# Fitting a nanobody to a LytTR domain

The starting design is a 118-residue nanobody that has no well-defined position on its target, a LytTR family DNA-binding domain-containing protein from Clostridium. All structures and binding outcomes here are predicted by computer, and none has been measured.

Target sequence: MINCKVIDDNIVKIIEKLRVDENIITGVKNSKVHIIKPENVLYFESVDKRTFIYNKEEVYESNLRLYEIEDKFSAYHFFRASKSTIINISKISVINTVIGGRV

Starting nanobody: EVQLVESGGGLVQPGGSLRLSCAASGYTSSILLEGWYRQAPGKGREFVAAIKSSGSTYYADSVKGRFTISRDNSKNTVYLQMNSLRAEDTAVYYCAAFSVDKGFKVYWGQGTQVTVSS

Modelled complex:
């Protein structure tokens, strides 16, 4: 996890290199960039053109649209459940307790 | 409503094979994804394998090359062929179906016990 209160040129360059890495997702919370393992994501949600990343404990904002997430992370167990939601099939039992499976 | 009924579990020796079946009934046209999850004693439910209605498949790393998921659309039945079974595969295996009929719904079967022991 990269926590930085002040962004300088070296940190920006590191973040851009991490964003091309297919084995990580970057997400923003409280103006700080976090490195997230894709296998730990529960689901992604698009709300008003903003994309949110939900893991077990936290919510982050992504700079990617859902279709970009599908393309970039096609090797992971991500499933586009609707126009606004991608779920992690490996985490479906955890998702069920958070979102609810029925009504 | 969707009902899922698993079958095919049992006791098998290490290296052996079993084939699990999951028959779906009810409003099955709303199902987008079906899969198998397993729960060993004292552990959470973990993903094993899944198949989309389109036929594409997903596997947990721990079962790739040993387990094969398949679907017979004419019978609304999903199968899990389990080969080269190991003691760590011992668990209750649950069939799951993911539907978007009225929001996101996950339907679960009652589970079938698989025990791998000499």
């Amino acid at each position: 996890m990269i926590n930085c209160k002040v962004i300088d040129d070296n940190i920006v360059k590191i973040i851009e290199k991490l964003r091309v890495d297919e084995n990580i997702i970057t997400g923003v919370k409280n103006s700080k960039v976090h490195i997230i393992k894709p296998e730990n994501v529960l689901y992604f949600e698009s709300v008003d053109k903003r994309t949110f990343i939900y893991n077990k404990e936290e919510v982050y904002e992504s700079n990617l649209r859902l279709y970009e997430i599908e393309d970039k992370f096609s090797a992971y167990h991500f499933f586009r459940a609707s126009k606004s939601t991608i779920i992690n099939i490996s985490k479906i039992s955890v998702i069920n307790t958070v979102i609810g499976g029925r009504v | 409503e969707v009902q899922l009924v698993e079958s095919g579990g049992g006791l098998v020796q290490p290296g052996g094979s079993l084939r699990l079946s999951c028959a779906a009934s009810g409003y099955t046209s709303s199902i987008l994804l079906e899969g198998w999850y397993r729960q060993a004693p004292g552990k959470g439910r973990e993903f094993v394998a899944a198949i989309k209605s389109s036929g594409s498949t997903y596997y947990a790393d721990s079962v790739k090359g040993r387990f094969t998921i398949s679907r017979d659309n004419s019978k609304n039945t999903v199968y899990l062929q389990m080969n080269s079974l190991r003691a760590e595969d011992t668990a209750v295996y649950y069939c799951a179906a993911f539907s978007v009929d009225k929001g996101f719904k996950v339907y679960w079967g009652q589970g079938t016990q698989v025990t791998v022991s000499s």

Residues are numbered sequentially along each chain, without an antibody numbering scheme. Replacements are always in the binder. Each mutant is made from, and compared with, the best design so far, called the reference.

## The binder's CDR loops

The first mutant, A50Y/F98G/F104Y, adds a ring to CDR2, removes one from CDR3 and gives another a hydroxyl. With the reference unplaced, the old residues have no known partners. The mutant is predicted to bind more weakly. Its own placement is uncertain too, so contacts cannot say why.

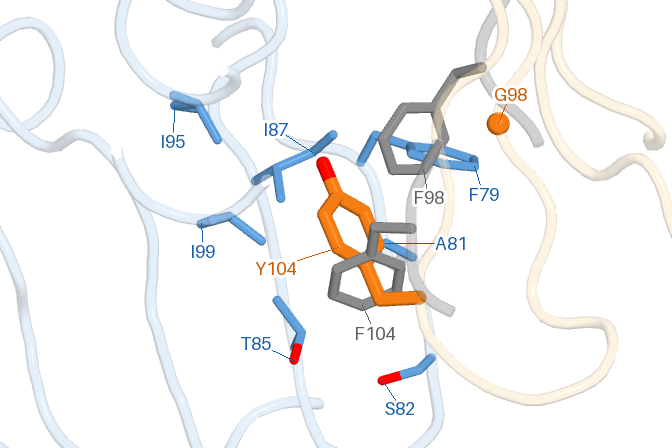
F104Y and F98G with target F79, I87 and I99, the old side chains in gray, the new in orange and the target's residues in blue. Each close-up shows one of several predicted models, with close polar atoms joined by dashes; the text goes by what most predictions agree on, which may be fewer bonds.

L33V/K52M/V106H shortens a CDR1 side chain, removes a charge from CDR2 and puts a polar ring in CDR3. It comes out behind in the prediction, again without a dependable pose.

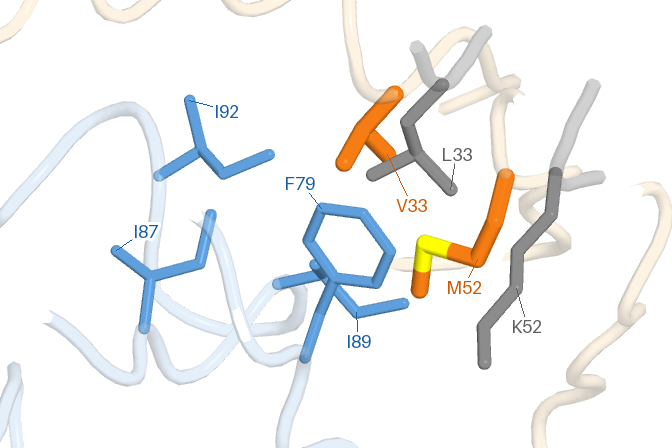
L33V and K52M with target F79, I87 and I89.

L32F/Y58S/F98Y makes CDR1 more aromatic, trims a CDR2 tyrosine to serine and adds a hydroxyl in CDR3. Predicted affinity is lower, and no interface emerges to explain it.

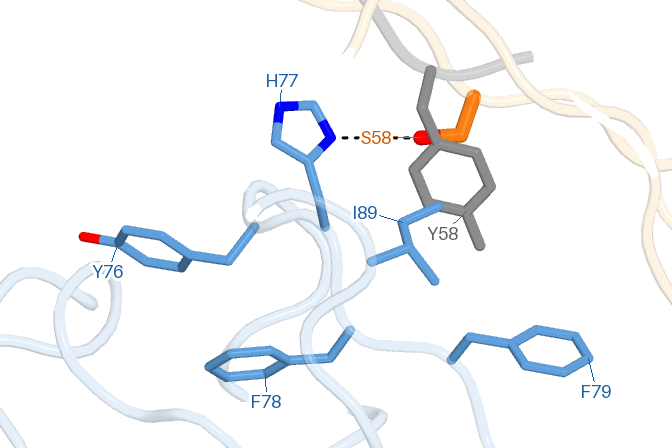
Y58S with target H77, F79 and I89.

In L33V/Y59F/F104I, all three new side chains are hydrophobic and smaller than the old ones. The combination is predicted to diminish binding, and the nanobody remains unplaced.

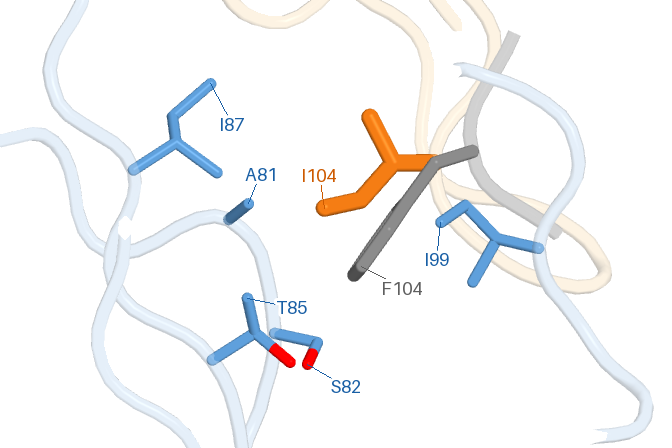
F104I with target T85, I87 and I99.

L33V/Y59D/V100E pairs the same valine with acidic residues in CDR2 and CDR3. This mutant is predicted to bind worse and has no reliable pose. L33V recurs among these setbacks, but always in company, so it cannot be blamed alone.

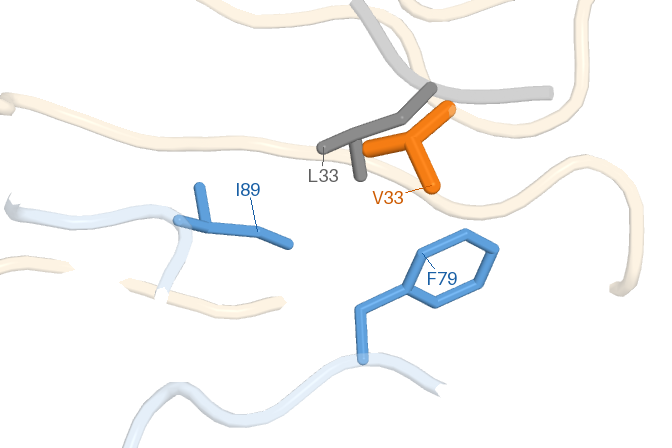
L33V with target F79 and I89.

L33I/A50Y/F104W moves the branch point of side chain 33 and enlarges positions 50 and 104. Predicted affinity is about the same. The added aromatic surface brings no settled binding mode.

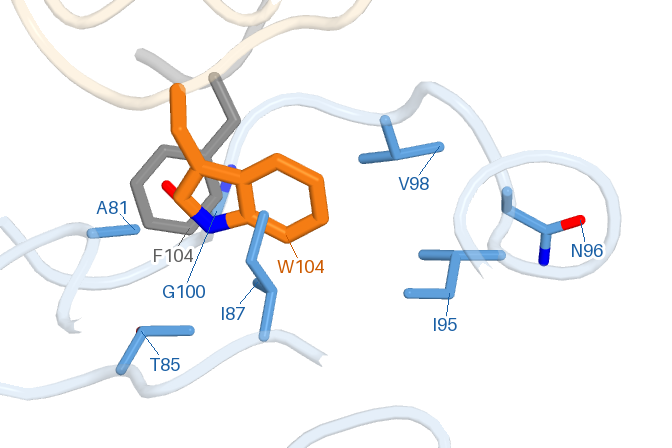
F104W with target T85, I87 and I95.

L33F/F98Y/F104G adds a ring in CDR1, while CDR3 gains a hydroxyl and loses a side chain. It comes out roughly level in the prediction, still without a definite position.

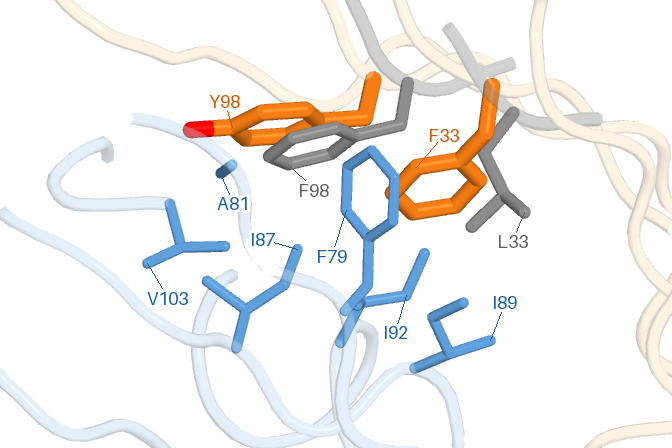
L33F and F98Y with target F79, I87 and I92.

## CDR2 and its neighbouring loops

K52F/F104W/Y107T trades a CDR2 lysine for a ring and redistributes bulk in CDR3. It is predicted to bind more weakly, with a pose too uncertain to interpret. The starting design is still the reference.

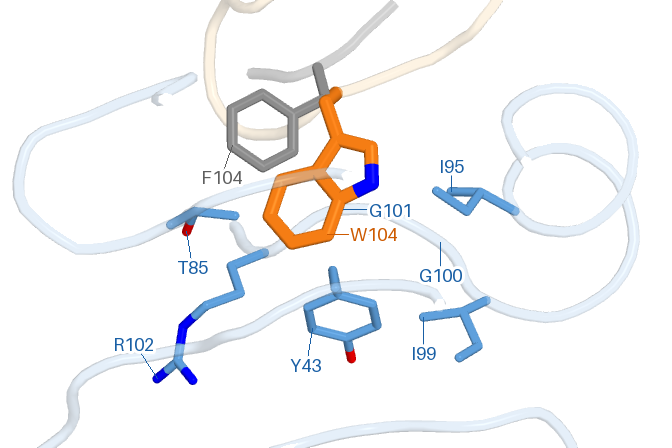
F104W with target Y43, I95 and I99.

I51L/Y58D/Y59R works entirely in CDR2, swapping an isoleucine for its isomer and two tyrosines for opposite charges. This mutant is predicted to bind more tightly and becomes the reference.

A defined pose now appears. Binder D58 lies against target H77 and hydrogen-bonds to it, R59 only grazes that histidine, and L51 has no lasting target contact. A carboxylate is a good acceptor for a histidine NH, so D58 may help fix the orientation, although no mutant tests it alone. Elsewhere, binder L32, L33 and K52 gather around target F79, and CDR3 covers a patch rich in isoleucines.

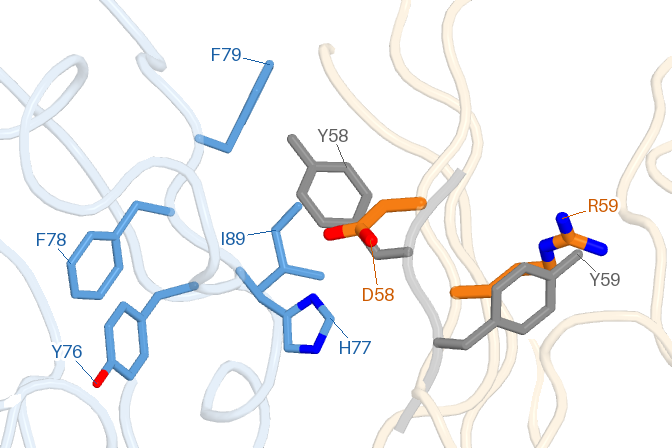
Y58D and Y59R with target H77, F79 and I89.

L32K/R59N/Y107E replaces a leucine that rests on target F79 and A81, the arginine at the edge of target H77, and a tyrosine with no steady partner. Predicted binding hardly changes. Binder K32 keeps F79 but loses A81, N59 still skims H77, and E107 stays off the target. These positions seem to tolerate polar side chains, perhaps because they are peripheral.

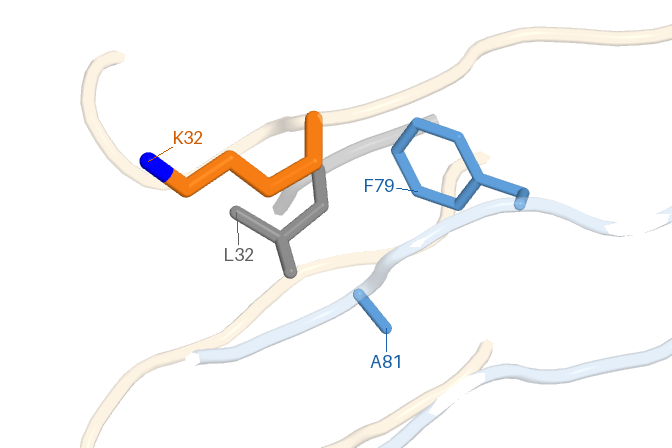
L32K with target F79 and A81.

L33I/K52N/D58K alters the leucine against target F79 and I89, the lysine against F79, and the aspartate bonded to H77. Predicted affinity is essentially unchanged, so the reference stays.

The pose shifts, however. Binder I33 meets target F79 and A81, while N52 keeps F79 and hydrogen-bonds to the backbone of target R80. Binder K58 gives up the H77 hydrogen bond for ones to the backbone of target S74 and Y76, and lies along H77, F78 and F79. Binder A50 gains target F79, but binder L32, F47 and W108 lose their contacts with target F79, S90 and S93, respectively. Gains and losses plausibly cancel.

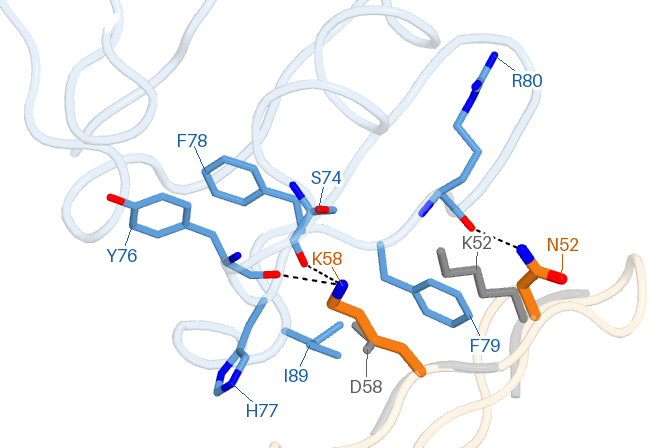
D58K and K52N with target S74, Y76, H77, F79 and R80, the old binder laid onto the new pose.

## CDR3 and the target's hydrophobic face

L33V/F98Y/Y107R changes the leucine on target F79 and I89, a phenylalanine on target I87 and I92, and the tyrosine outside the interface. The mutant is predicted to bind much worse, and its pose is no longer reliable. Valine may be too short to fill the space, or the new hydroxyl may lack a partner among the isoleucines.

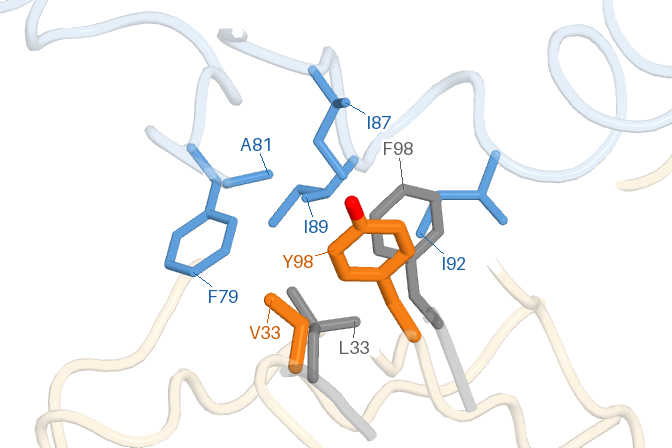
F98Y and L33V with target F79, I87, I89 and I92.

K52A/R59Y/V100L replaces the lysine on target F79 and two residues that merely brush target H77 and A81. It falls far behind in the prediction, with no trustworthy placement. Alanine may offer F79 too little surface, but the other replacements could also be responsible.

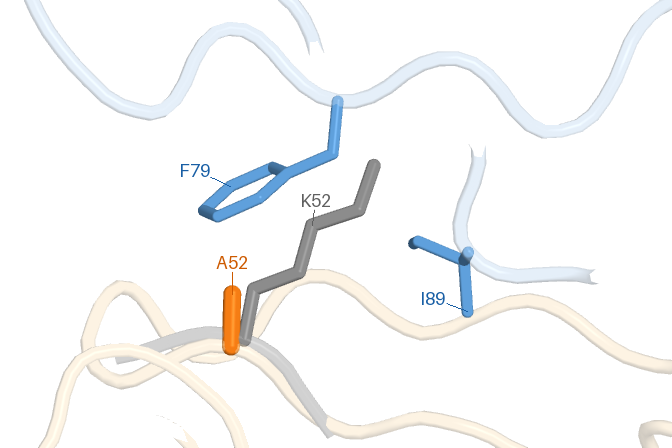
K52A with target F79 and I89, the mutant laid onto the earlier design's pose.

K52Y/D58L/F104T alters the partners of target F79 and H77, along with a ring nestled among target Y43, T85, I87, I95 and I99. Predicted affinity is much lower, and the pose becomes uncertain. Leucine has no side-chain group for hydrogen bonding to H77, and threonine cannot span the ring's site, so either could contribute.

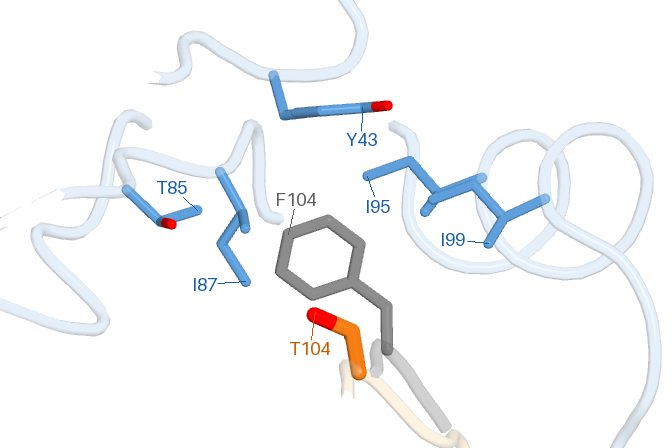
F104T with target Y43, T85, I87, I95 and I99, the mutant laid onto the earlier design's pose.

L33P/V100D/V106P replaces the leucine on target F79 and I89, the valine near target A81, and another valine against target I92 and N96. The set is predicted to diminish binding sharply, leaving no clear pose. Proline restricts the backbone and lacks an amide hydrogen, so it may distort either loop. The new charge near a hydrophobic surface could add to the cost.

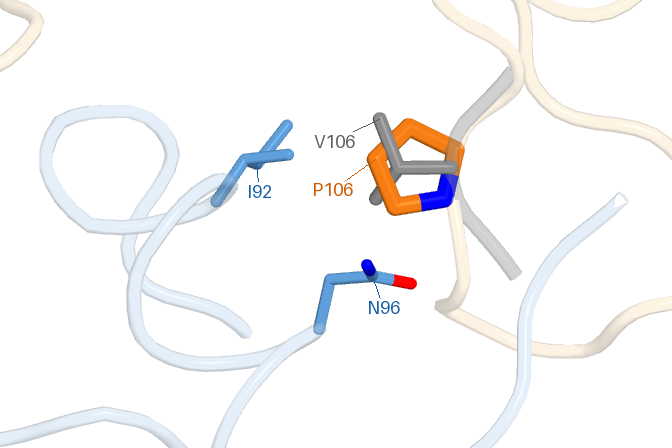
V106P with target I92 and N96, the mutant laid onto the earlier design's pose.

D58T/R59T/V106P changes both CDR2 residues beside target H77 and, again, the valine on the target's I92–N96 helix. It is predicted to bind more weakly, and its placement is unresolved. The proline is a suspect once more, though so is the loss of the aspartate.

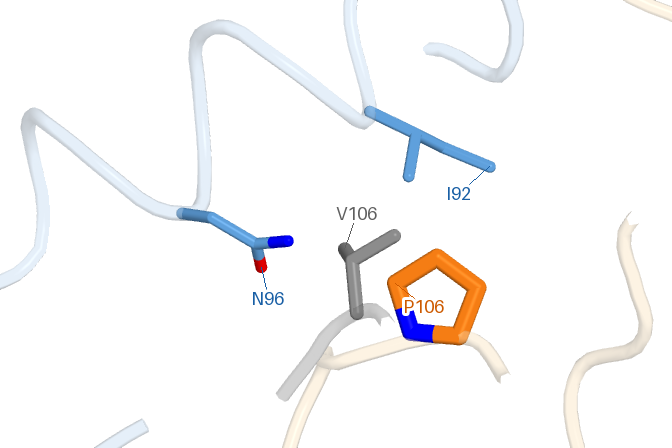
V106P with target I92 and N96.

## The target's F79 strand and the surface beside it

L32N/L33I/K52N replaces three neighbours of target F79, of which binder L32 also touches target A81 and binder L33 target I89. The mutant is predicted to bind far more tightly and takes over as the reference.

Binder N32 rests on target A81 and hydrogen-bonds to its backbone. N52 bonds to the backbone of target R80 while keeping F79, and I33 covers target F79, A81 and I87. Binder A50, S56 and D58 also close on F79, although binder W108 loses target S93. Short amides suit the exposed backbone of a strand, and here they probably secure it while the others surround the ring. L33I and K52N gave no net gain alongside D58K, which suggests that the benefit depends on N32, on keeping D58, or on both.

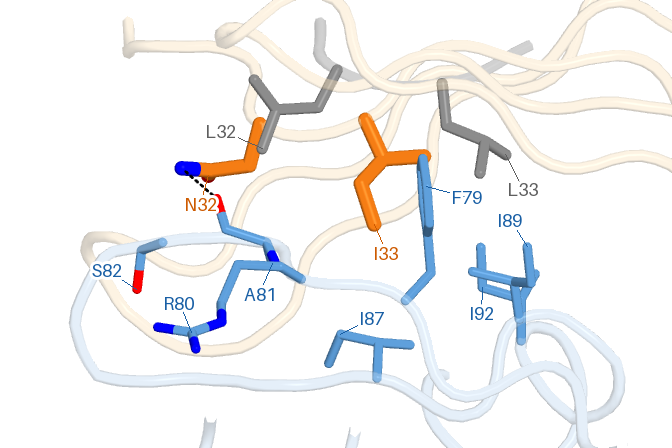
L33I and L32N with target F79, R80, A81 and I87.

N52Q/T57H/R59L lengthens the amide bonded to target R80 and changes residues that lightly touch target F79 and H77. Predicted affinity drops steeply. Binder Q52 retains the F79 contact and the backbone bond, and H57 and L59 remain marginal. Yet binder N32 no longer packs against target A81, S56 leaves target F79, and D58 leaves target I89. The longer amide may hold the surfaces apart, though it is not tested alone. A preserved hydrogen bond need not mean a preserved fit.

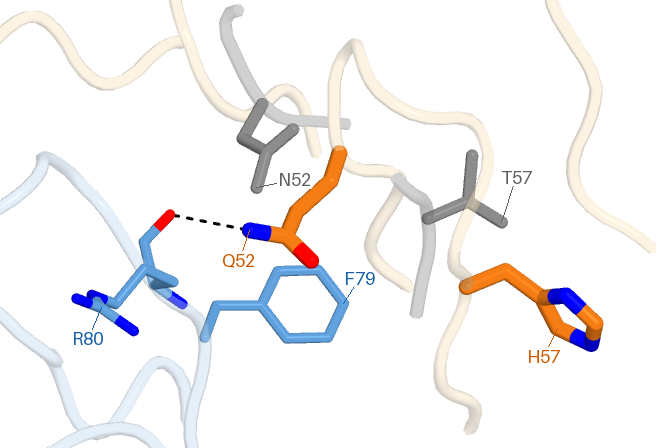
N52Q and T57H with target F79 and R80.

F98L/V100I/F104Y revises CDR3, where F98 sits on target I87 and I92, V100 on target A81 and I87, and F104 among target Y43, T85, I87, I95 and I99. It comes out ahead in the prediction and becomes the reference.

Binder L98 keeps both isoleucines, so a ring seems unnecessary there. I100 only skims target A81, S82 and T85, while binder I33 picks up target I89. Binder Y104 preserves the old ring's packing and adds a hydrogen bond to target E45. That hydroxyl is a plausible source of the gain, but it is not isolated, and the first mutant carried it without an overall benefit in a different setting.

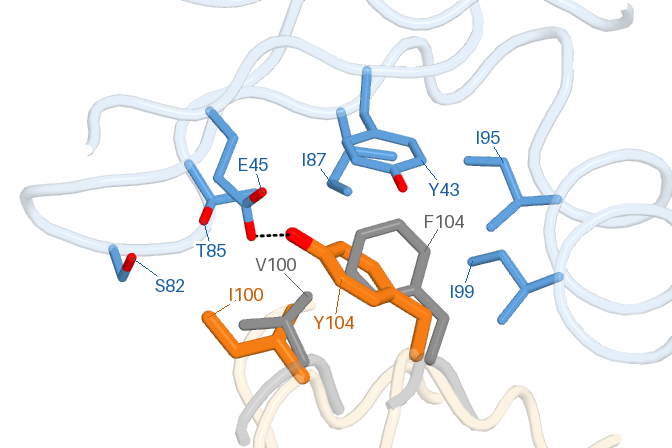
F104Y and V100I with target Y43, E45, T85, I87 and I99.

## The interface as a whole

This last reference is the best design overall. It carries L32N/L33I/I51L/K52N/Y58D/Y59R/F98L/V100I/F104Y, has a confidently modelled interface, and is predicted to bind far better than the start.

Final nanobody: EVQLVESGGGLVQPGGSLRLSCAASGYTSSINIEGWYRQAPGKGREFVAALNSSGSTDRADSVKGRFTISRDNSKNTVYLQMNSLRAEDTAVYYCAALSIDKGYKVYWGQGTQVTVSS

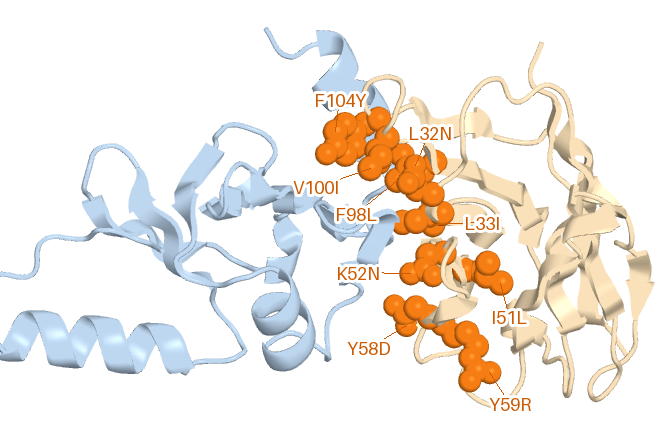
The whole final complex, with the target in pale blue, the binder in pale orange and the side chains that differ from the start as orange spheres.

The predictions favor hydrophobic packing bordered by well-placed hydrogen bonds. Along the target's F79–A81 strand, they favor asparagines at binder positions 32 and 52 to meet the backbone, with I33, A50 and S56 fitted around target F79. An aspartate at binder position 58 suits target H77.

On the target's isoleucine patch, they favor leucine at binder position 98 and tyrosine at 104, whose hydroxyl reaches target E45. Binder V106 packs on target I92 and N96 and bonds to N96 through its own backbone. The framework contributes too: binder Y37 and W108 meet target I92, Y37 bonds to the backbone of target I89, and F47 covers target H77 and I89.

Binder positions 51, 59 and 107 make little direct contact. The changes to avoid, all judged from combined replacements, are proline at 33 or 106, shrinking 33 or 104, a hydroxyl at 98, a residue at 58 that cannot hydrogen-bond, and a longer amide at 52.